User: The target is a ferritin-like domain-containing protein from an Acidobacteriota bacterium.

Target sequence: MLATARAAGVASPALAALTGGKALARTEETDLEILSAALLLEHHAIALYGHGLKLSLFPPGLRAYATEFRGDHQGHRDTQAAIMEERGAVAPVPRDDYDFAHAPAGDDFVRLALEIEIAAQRAYTGLISHIRTSDYLLSAAFILIDEVRHMTVWQRVLGLRIY

Starting nanobody, numbered sequentially: QVQLQESGGGLVQAGGSLKLSCTASGLIFRIFSMGWFRQIARKKREFVASISGFVGTTNYLDSVKGRFIISRDDAKNTLYLQMNSLKPEDTAVYYCAASVLQLRPDRPSYYDYWGQGTQVTVSS

Predicted complex (target, then binder):
């Protein structure tokens, strides 16, 4: 008597690991969840850069970069909040309790900014695979490019390996 | 509309075990770093354990290392804390938390969402 094994639809272990084995049926409600997560990330980045600029924690020669990158994150926030609002959803607002009171100054603060950009890049890379609507997908791709550009600048400034 | 709901707390004798669960909704669970914190009345929330999104990197409070095991099931949107060899000093309200950033897992201020908490009481 032959035990019958049914053919599984999973193409590779790597793909299954990336999806956690979950079916990828997507809705616009999933895009709203993605937008909400992305906005939390952007609010946190804006707060970090704002703190560093307000208290002069960036090395003086790097203030122009920090100002530009904060502006880019503000643009990312505005674009994604607008998409949520167009779809009838309430965009999450920033918290009022970010605690950067012990943030280091100088190159160590630049390392913290780099860490947030790396975390942002990883988050958007994961988010993109789940986006259903093409207009948001295009926006997310441009945002990811900005995150990688921010990473590259900080890596170069710190004398780290650039890929 | 994000909700984190803890369960599995209760009363247990010292040396016993409990497994806490935290079910998440309204977010893409696999993206989020997840953490467990605990709080005794009138004290600050204390970090217990964390597990990152994607790779699953874990961190533990020194006093629970080797006794507690954090894990996650991304398919079920559920975070777990297996607590073994429980001691009376482990008595606390345990909170589940989620952060989209994997920056400072031991700092409550880096977490975006919090559960309501579940009571764990360890009797001698």
């Amino acid at each position: 008597m032959l035990a019958t094994a049914r053919a599984a639809g999973v193409a590779s272990p790597a793909l299954a690991a990336l999806t956690g084995g979950k079916a990828l049926a997507r809705t616009e409600e999933t895009d709203l969840e993605i937008l909400s997560a992305a906005l939390l990330l952007e609010h946190h980045a804006i707060a970090l850069y704002g703190h560093g600029l307000k208290l002069s924690l960036f090395p003086p020669g790097l203030r122009a970069y920090a100002t530009e990158f904060r502006g880019d994150h503000q643009g990312h926030r505005d674009t994604q909040a607008a998409i949520m609002e167009e779809r009838g959803a309430v965009a999450p607002v920033p918290r009022d309790d970010y605690d950067f009171a012990h943030a280091p100054a100088g190159d160590d603060f630049v390392r913290l900014a780099l860490e947030i950009e790396i975390a942002a890049q990883r988050a958007y890379t994961g988010l993109i695979s789940h986006i259903r609507t093409s207009d948001y997908l295009l926006s997310a791709a441009f945002i990811l490019i900005d995150e990688v550009r921010h990473m590259t600048v900080w890596q170069r400034v710190l004398g780290l390996r650039i890929y | 509309q994000v909700q984190l709901q803890e369960s599995g707390g209760g009363l247990v004798q010292a040396g016993g075990s409990l497994k806490l669960s935290c079910t998440a909704s309204g977010l893409i669970f696999r993206i989020f770093s997840m953490g467990w914190f605990r709080q005794i009345a009138r004290k600050k929330r204390e970090f217990v354990a964390s597990i990152s999104g994607f790779v699953g990197t874990t961190n533990y409070l020194d006093s629970v290392k080797g006794r507690f095991i954090i894990s996650r099931d991304d398919a079920k949107n559920t975070l777990y804390l297996q607590m073994n060899s429980l001691k009376p000093e482990d008595t606390a309200v345990y909170y589940c938390a989620a952060s989209v950033l994997q920056l400072r897992p031991d700092r409550p201020s880096y977490y975006d969402y919090w559960g309501q908490g579940t009571q764990v009481t360890v009797s001698s």

Advisor: Every structure and effect described here is computed by a prediction model, not measured.

User: What does Q102E in the binder's CDR3 do?

Advisor: It is expected to enhance affinity and becomes the running best. Q102 only grazes target A119, while the glutamate also brushes target R122, and binder Y110 gains contact with target H102. A negative charge near the arginine plausibly helps, though the contact is light.

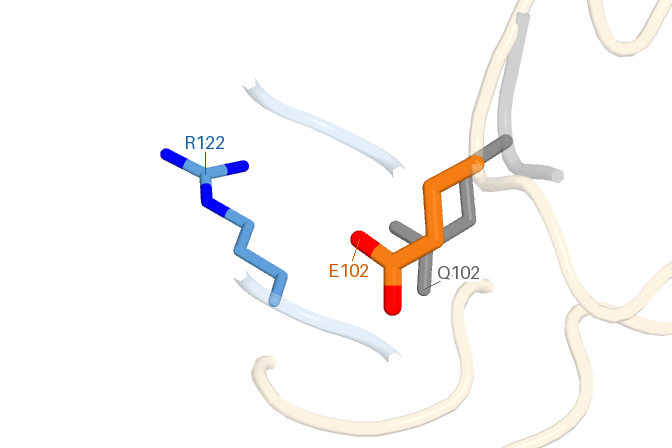
Q102E beside target R122, with the old side chain gray, the new one orange and the target blue. Dashes in these pictures mark polar contacts in a single prediction; the discussion ignores those that don't recur across predictions.

User: What about adding I28L in CDR1?

Advisor: This mutant comes out far ahead in the prediction and is carried forward. I28 rests against target I34; leucine keeps that contact, reaches target E33 and L127, and makes a backbone hydrogen bond to E33. Binder V2 and L27 also engage E33, and binder F54 reaches target R122, although binder F32 leaves target A37. Moving the side-chain branch away from the backbone may let the loop settle against the helices.

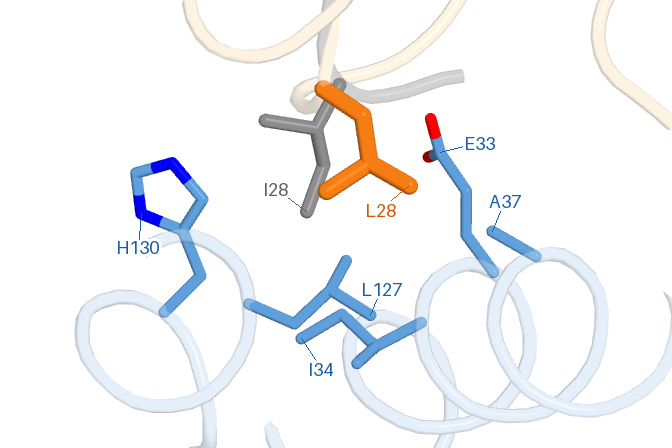
I28L among target E33, I34, A37, L127 and H130.

User: And F54L in CDR2?

Advisor: Predicted affinity is about the same, so the running best keeps F54. The ring lies against target R122 and G126, whereas leucine finds no lasting partner. Binder Y110 gains a hydrogen bond to target H102, so either that compensates or the ring contributes little.

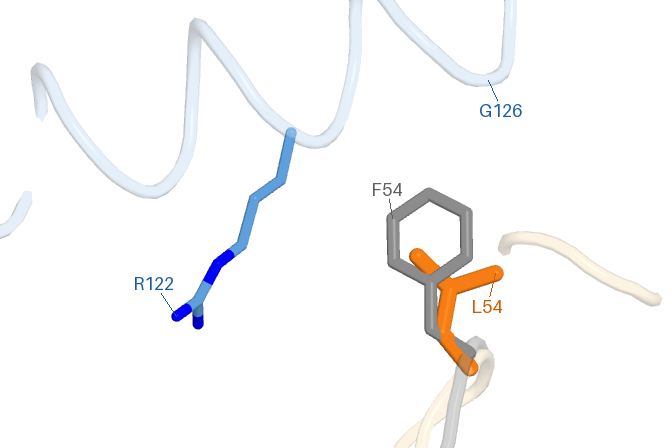
F54L near target R122 and G126.

User: How does L103E in CDR3 fare?

Advisor: It falls far behind in the prediction. L103 sits against target E115 and I116, and with glutamate the binder cannot be placed reliably. The swap probably sacrifices nonpolar packing while bringing two negative charges together.

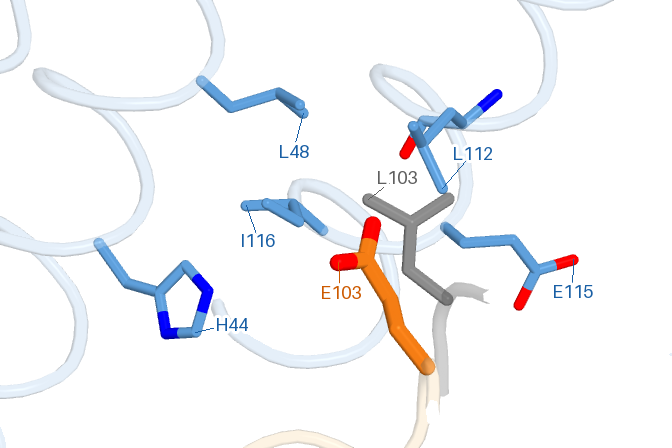
L103E with target H44, L48, L112, E115 and I116.

User: What happens with R104N+Y110V, both in CDR3?

Advisor: Together they are expected to enhance affinity, and both join the running best. R104's salt bridge to target E115 gives way to light asparagine contacts with target L112 and E115. Y110 leans on target H44, while valine only skims H44 and R95. Binder L101 also loses target I116. These thinner contacts do not explain the gain, and neither swap can be credited alone.

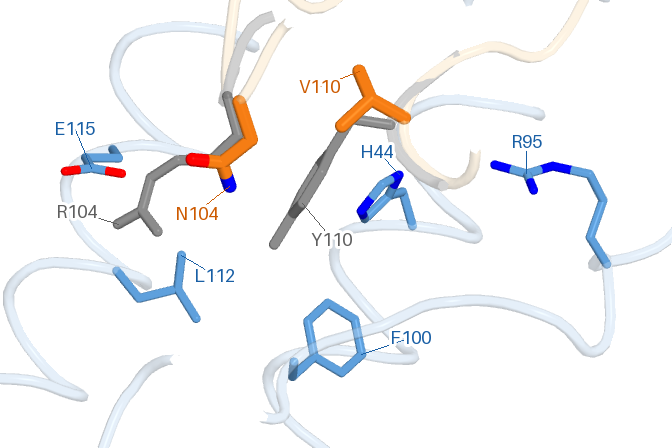
R104N+Y110V with target H44, R95, F100, L112 and E115.

User: And L27A+V100R, in CDR1 and CDR3?

Advisor: The pair is expected to reduce affinity sharply. In the running best, L27 contacts target T30 and hydrogen-bonds through its backbone to target E33, while V100 nestles against target L41 and A123. The mutant has no dependable binding geometry. Arginine may be too large and charged for that nonpolar patch, but shortening L27 could also matter.

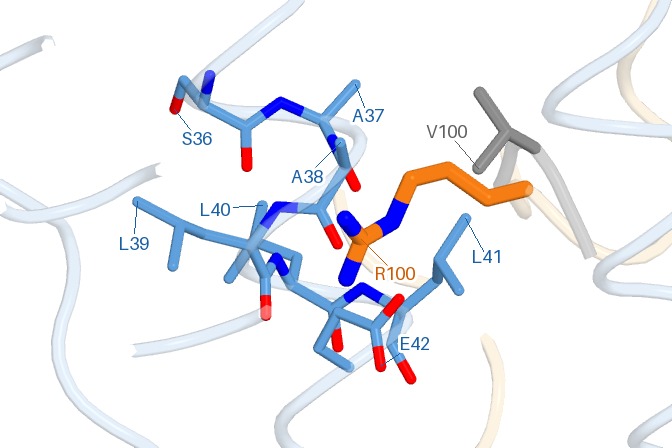
V100R laid onto the earlier design's pose, with target S36 through E42.

User: What does I31Y in CDR1 do?

Advisor: It comes out far behind in the prediction. I31 fits against target G126, L127 and H130, whereas the tyrosine mutant's placement is uncertain. A long aromatic side chain may not fit so close to that helix.

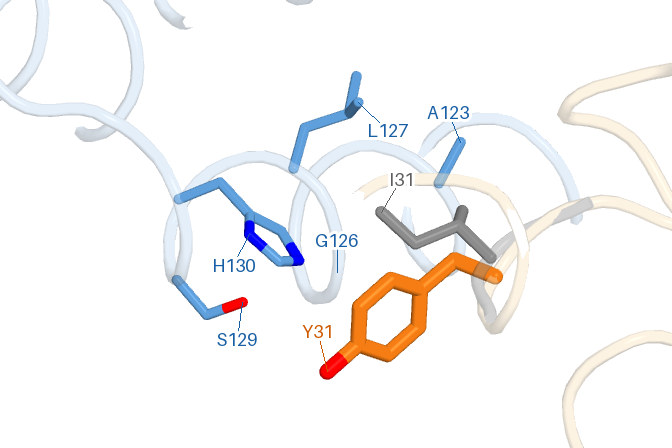
I31Y laid onto the earlier design's pose, with target A123, G126, L127, S129 and H130.

User: How about Y111V in CDR3?

Advisor: A large reduction in affinity is expected. Y111 makes only glancing contact with target R95, yet valine leaves the complex without a reliable arrangement. The contacts do not account for this; perhaps the tyrosine supports the shape of CDR3.

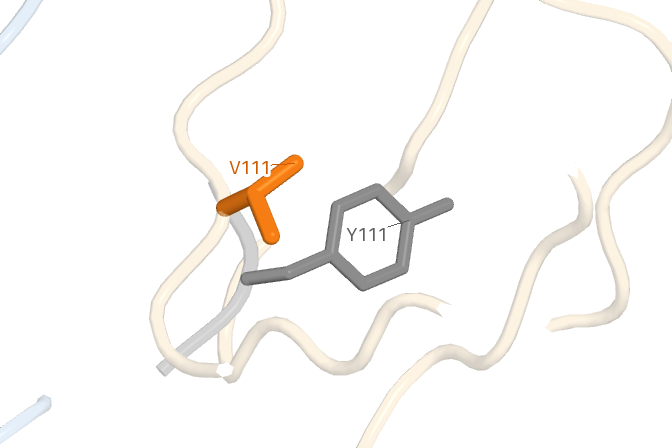
Y111V, with no target residue close enough to be drawn.

User: And G26K in CDR1?

Advisor: This one comes out behind in the prediction. G26 just brushes target E33, and lysine forms a salt bridge with target E29. Binder V100 gains target A37, but binder V2 and L28 lose their packing against E33, and binder L27 leaves target T30. The new charge pair seems not to repay the disturbance around CDR1.

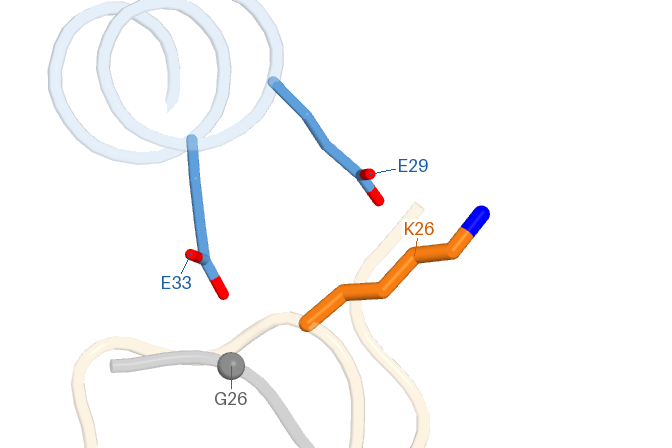
G26K near target E29 and E33.

User: What about L101F+D112N in CDR3?

Advisor: The prediction puts this mutant far behind. L101 sits among target L41, H44 and A119, while D112 touches target L40 and forms a salt bridge with target R95. No trustworthy pose emerges after the swaps. Phenylalanine may crowd its site and asparagine lacks the charge for the bridge, but their effects cannot be separated.

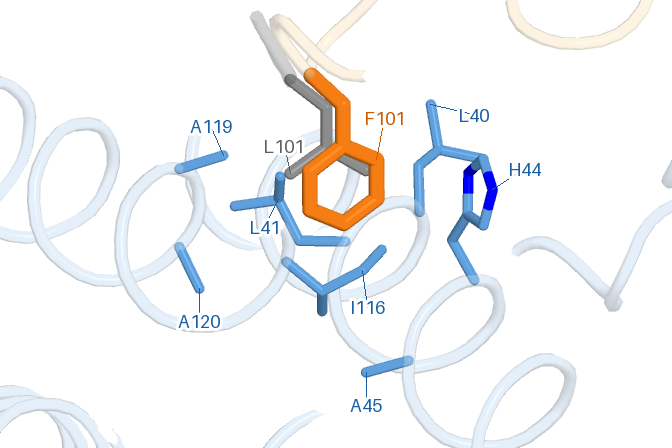
L101F among target L40, L41, H44, A45, I116, A119 and A120.

User: How does L103E+R107S in CDR3 compare?

Advisor: It is expected to reduce affinity greatly. L103 contacts target I116 and R107 lies against target H102, while the mutant cannot be positioned with confidence. L103E alone was very unfavorable in an earlier design, so it may suffice here. R107S does not rescue it, and its own effect is unknown.

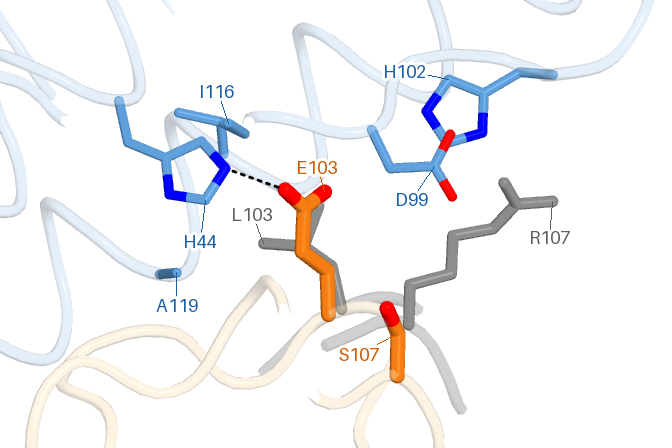
L103E+R107S with target H44, D99, H102, I116 and A119.

User: And L28M+L101K, in CDR1 and CDR3?

Advisor: This pair lands far behind in the prediction. L28 normally meets target E33, I34 and L127, and L101 meets target L41, H44 and A119; the mutant's binding mode is unresolved. Placing lysine's charge in a largely nonpolar site is a plausible cost, though methionine may contribute.

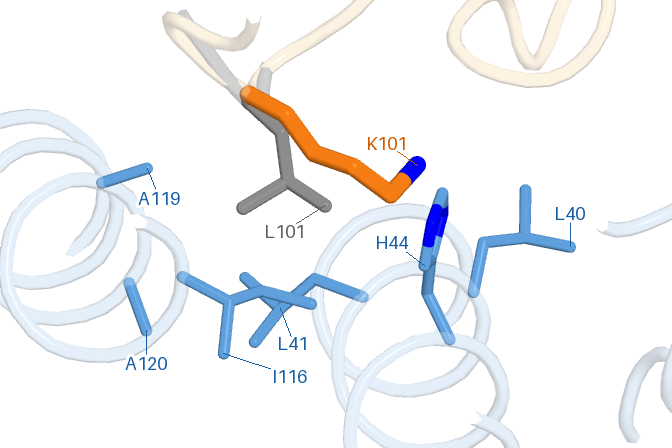
L101K laid onto the earlier design's pose, with target L40, L41, H44, I116, A119 and A120.

User: What does V100L in CDR3 do?

Advisor: It is expected to reduce affinity substantially. Leucine retains valine's contacts with target L41 and A123 and adds target A37, so contacts alone do not explain the loss. Both larger residues tried here appear in unfavorable mutants, which suggests limited room.

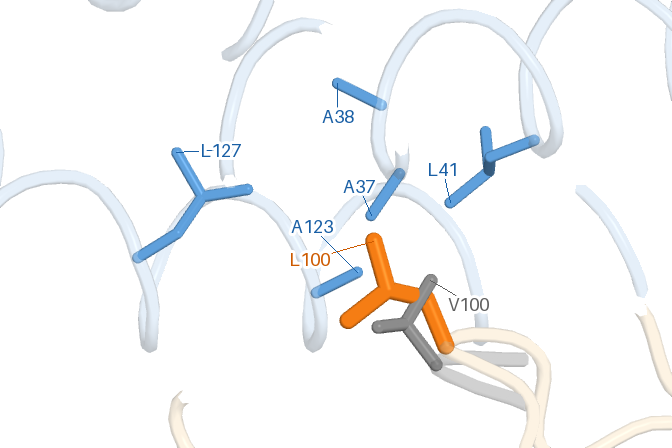
V100L among target A37, A38, L41, A123 and L127.

User: How about L28T in CDR1?

Advisor: The mutant trails far behind in the prediction. Threonine hydrogen-bonds to target E33 but gives up leucine's packing against E33, I34 and L127. Binder V2 and L27 lose their hold on E33, and L27 leaves target T30, although binder F32 and V100 gain target A37. Like isoleucine, threonine branches next to the backbone, so leucine's shape and reach probably matter.

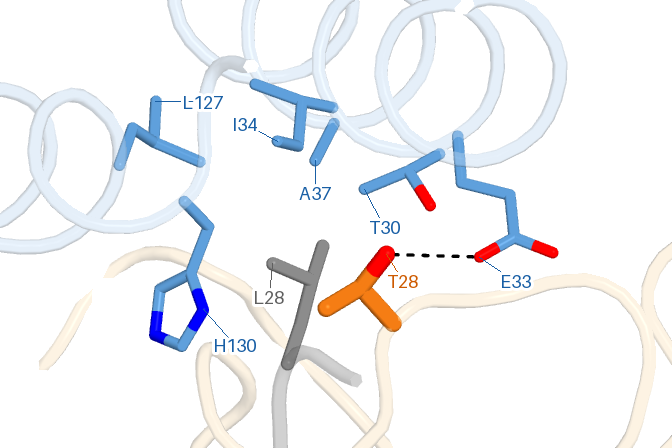
L28T with target T30, E33, I34, A37, L127 and H130.

User: And S109K in CDR3?

Advisor: That swap is expected to reduce affinity. Both residues make a backbone hydrogen bond to target R95 and touch target D99. Lysine adds packing and a salt bridge with target D97 but loses serine's contact with target Y98. A small residue may sit better against this target loop.

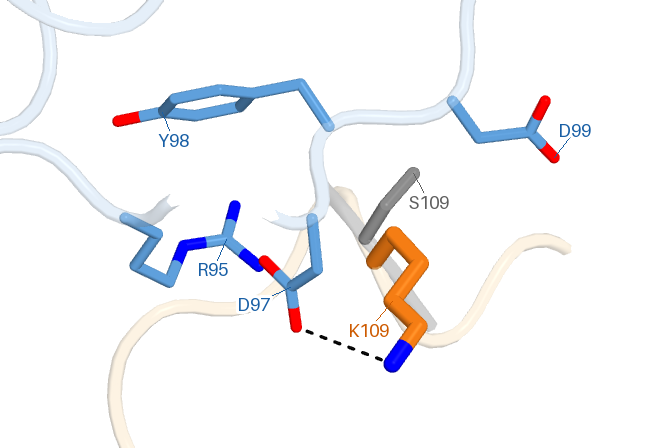
S109K beside target R95, D97, Y98 and D99.

User: What happens with N104V in CDR3?

Advisor: It comes out far behind in the prediction. Asparagine lightly touches target L112 and E115, valine holds no stable contact, and binder S109 loses target Y98. Since arginine and asparagine both appear in better designs, this position may prefer polarity, or valine's branching may distort the loop.

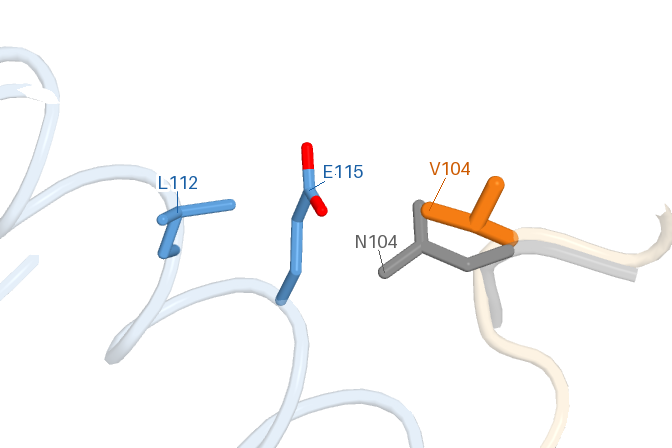
N104V near target L112 and E115.

User: Which design is best overall?

Advisor: The running best, I28L+Q102E+R104N+Y110V, comes out far ahead of the start in the prediction, with a confidently modelled interface.

Final sequence: QVQLQESGGGLVQAGGSLKLSCTASGLLFRIFSMGWFRQIARKKREFVASISGFVGTTNYLDSVKGRFIISRDDAKNTLYLQMNSLKPEDTAVYYCAASVLELNPDRPSVYDYWGQGTQVTVSS

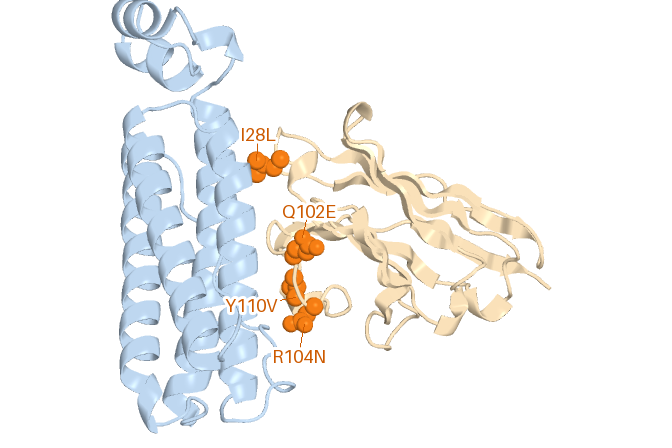
The final complex, with the target pale blue, the binder pale orange and side chains that differ from the start as orange spheres.

User: What does this target want from a binder?

Advisor: The predictions favor closely fitted aliphatic side chains against its helices. In CDR1, that means L28 against target I34 and L127, and I31 against target G126, L127 and H130, with backbone hydrogen bonds from L27 and L28 to target E33. In CDR3, it means compact V100 against target L41 and A123, L101 by target L41, H44 and A119, and L103 on target I116.

Around that core, the favored design uses polar residues. Binder E102 forms a salt bridge with target R122 in the final model, binder D112 pairs with target R95, and small S109 lies along the target loop. The predictions also favor keeping binder N104 and Y111 despite their sparse contacts, while position 54 tolerates leucine.

They disfavor charge or extra bulk in the nonpolar core, isoleucine or threonine at binder position 28, and new salt bridges that come at the cost of existing packing.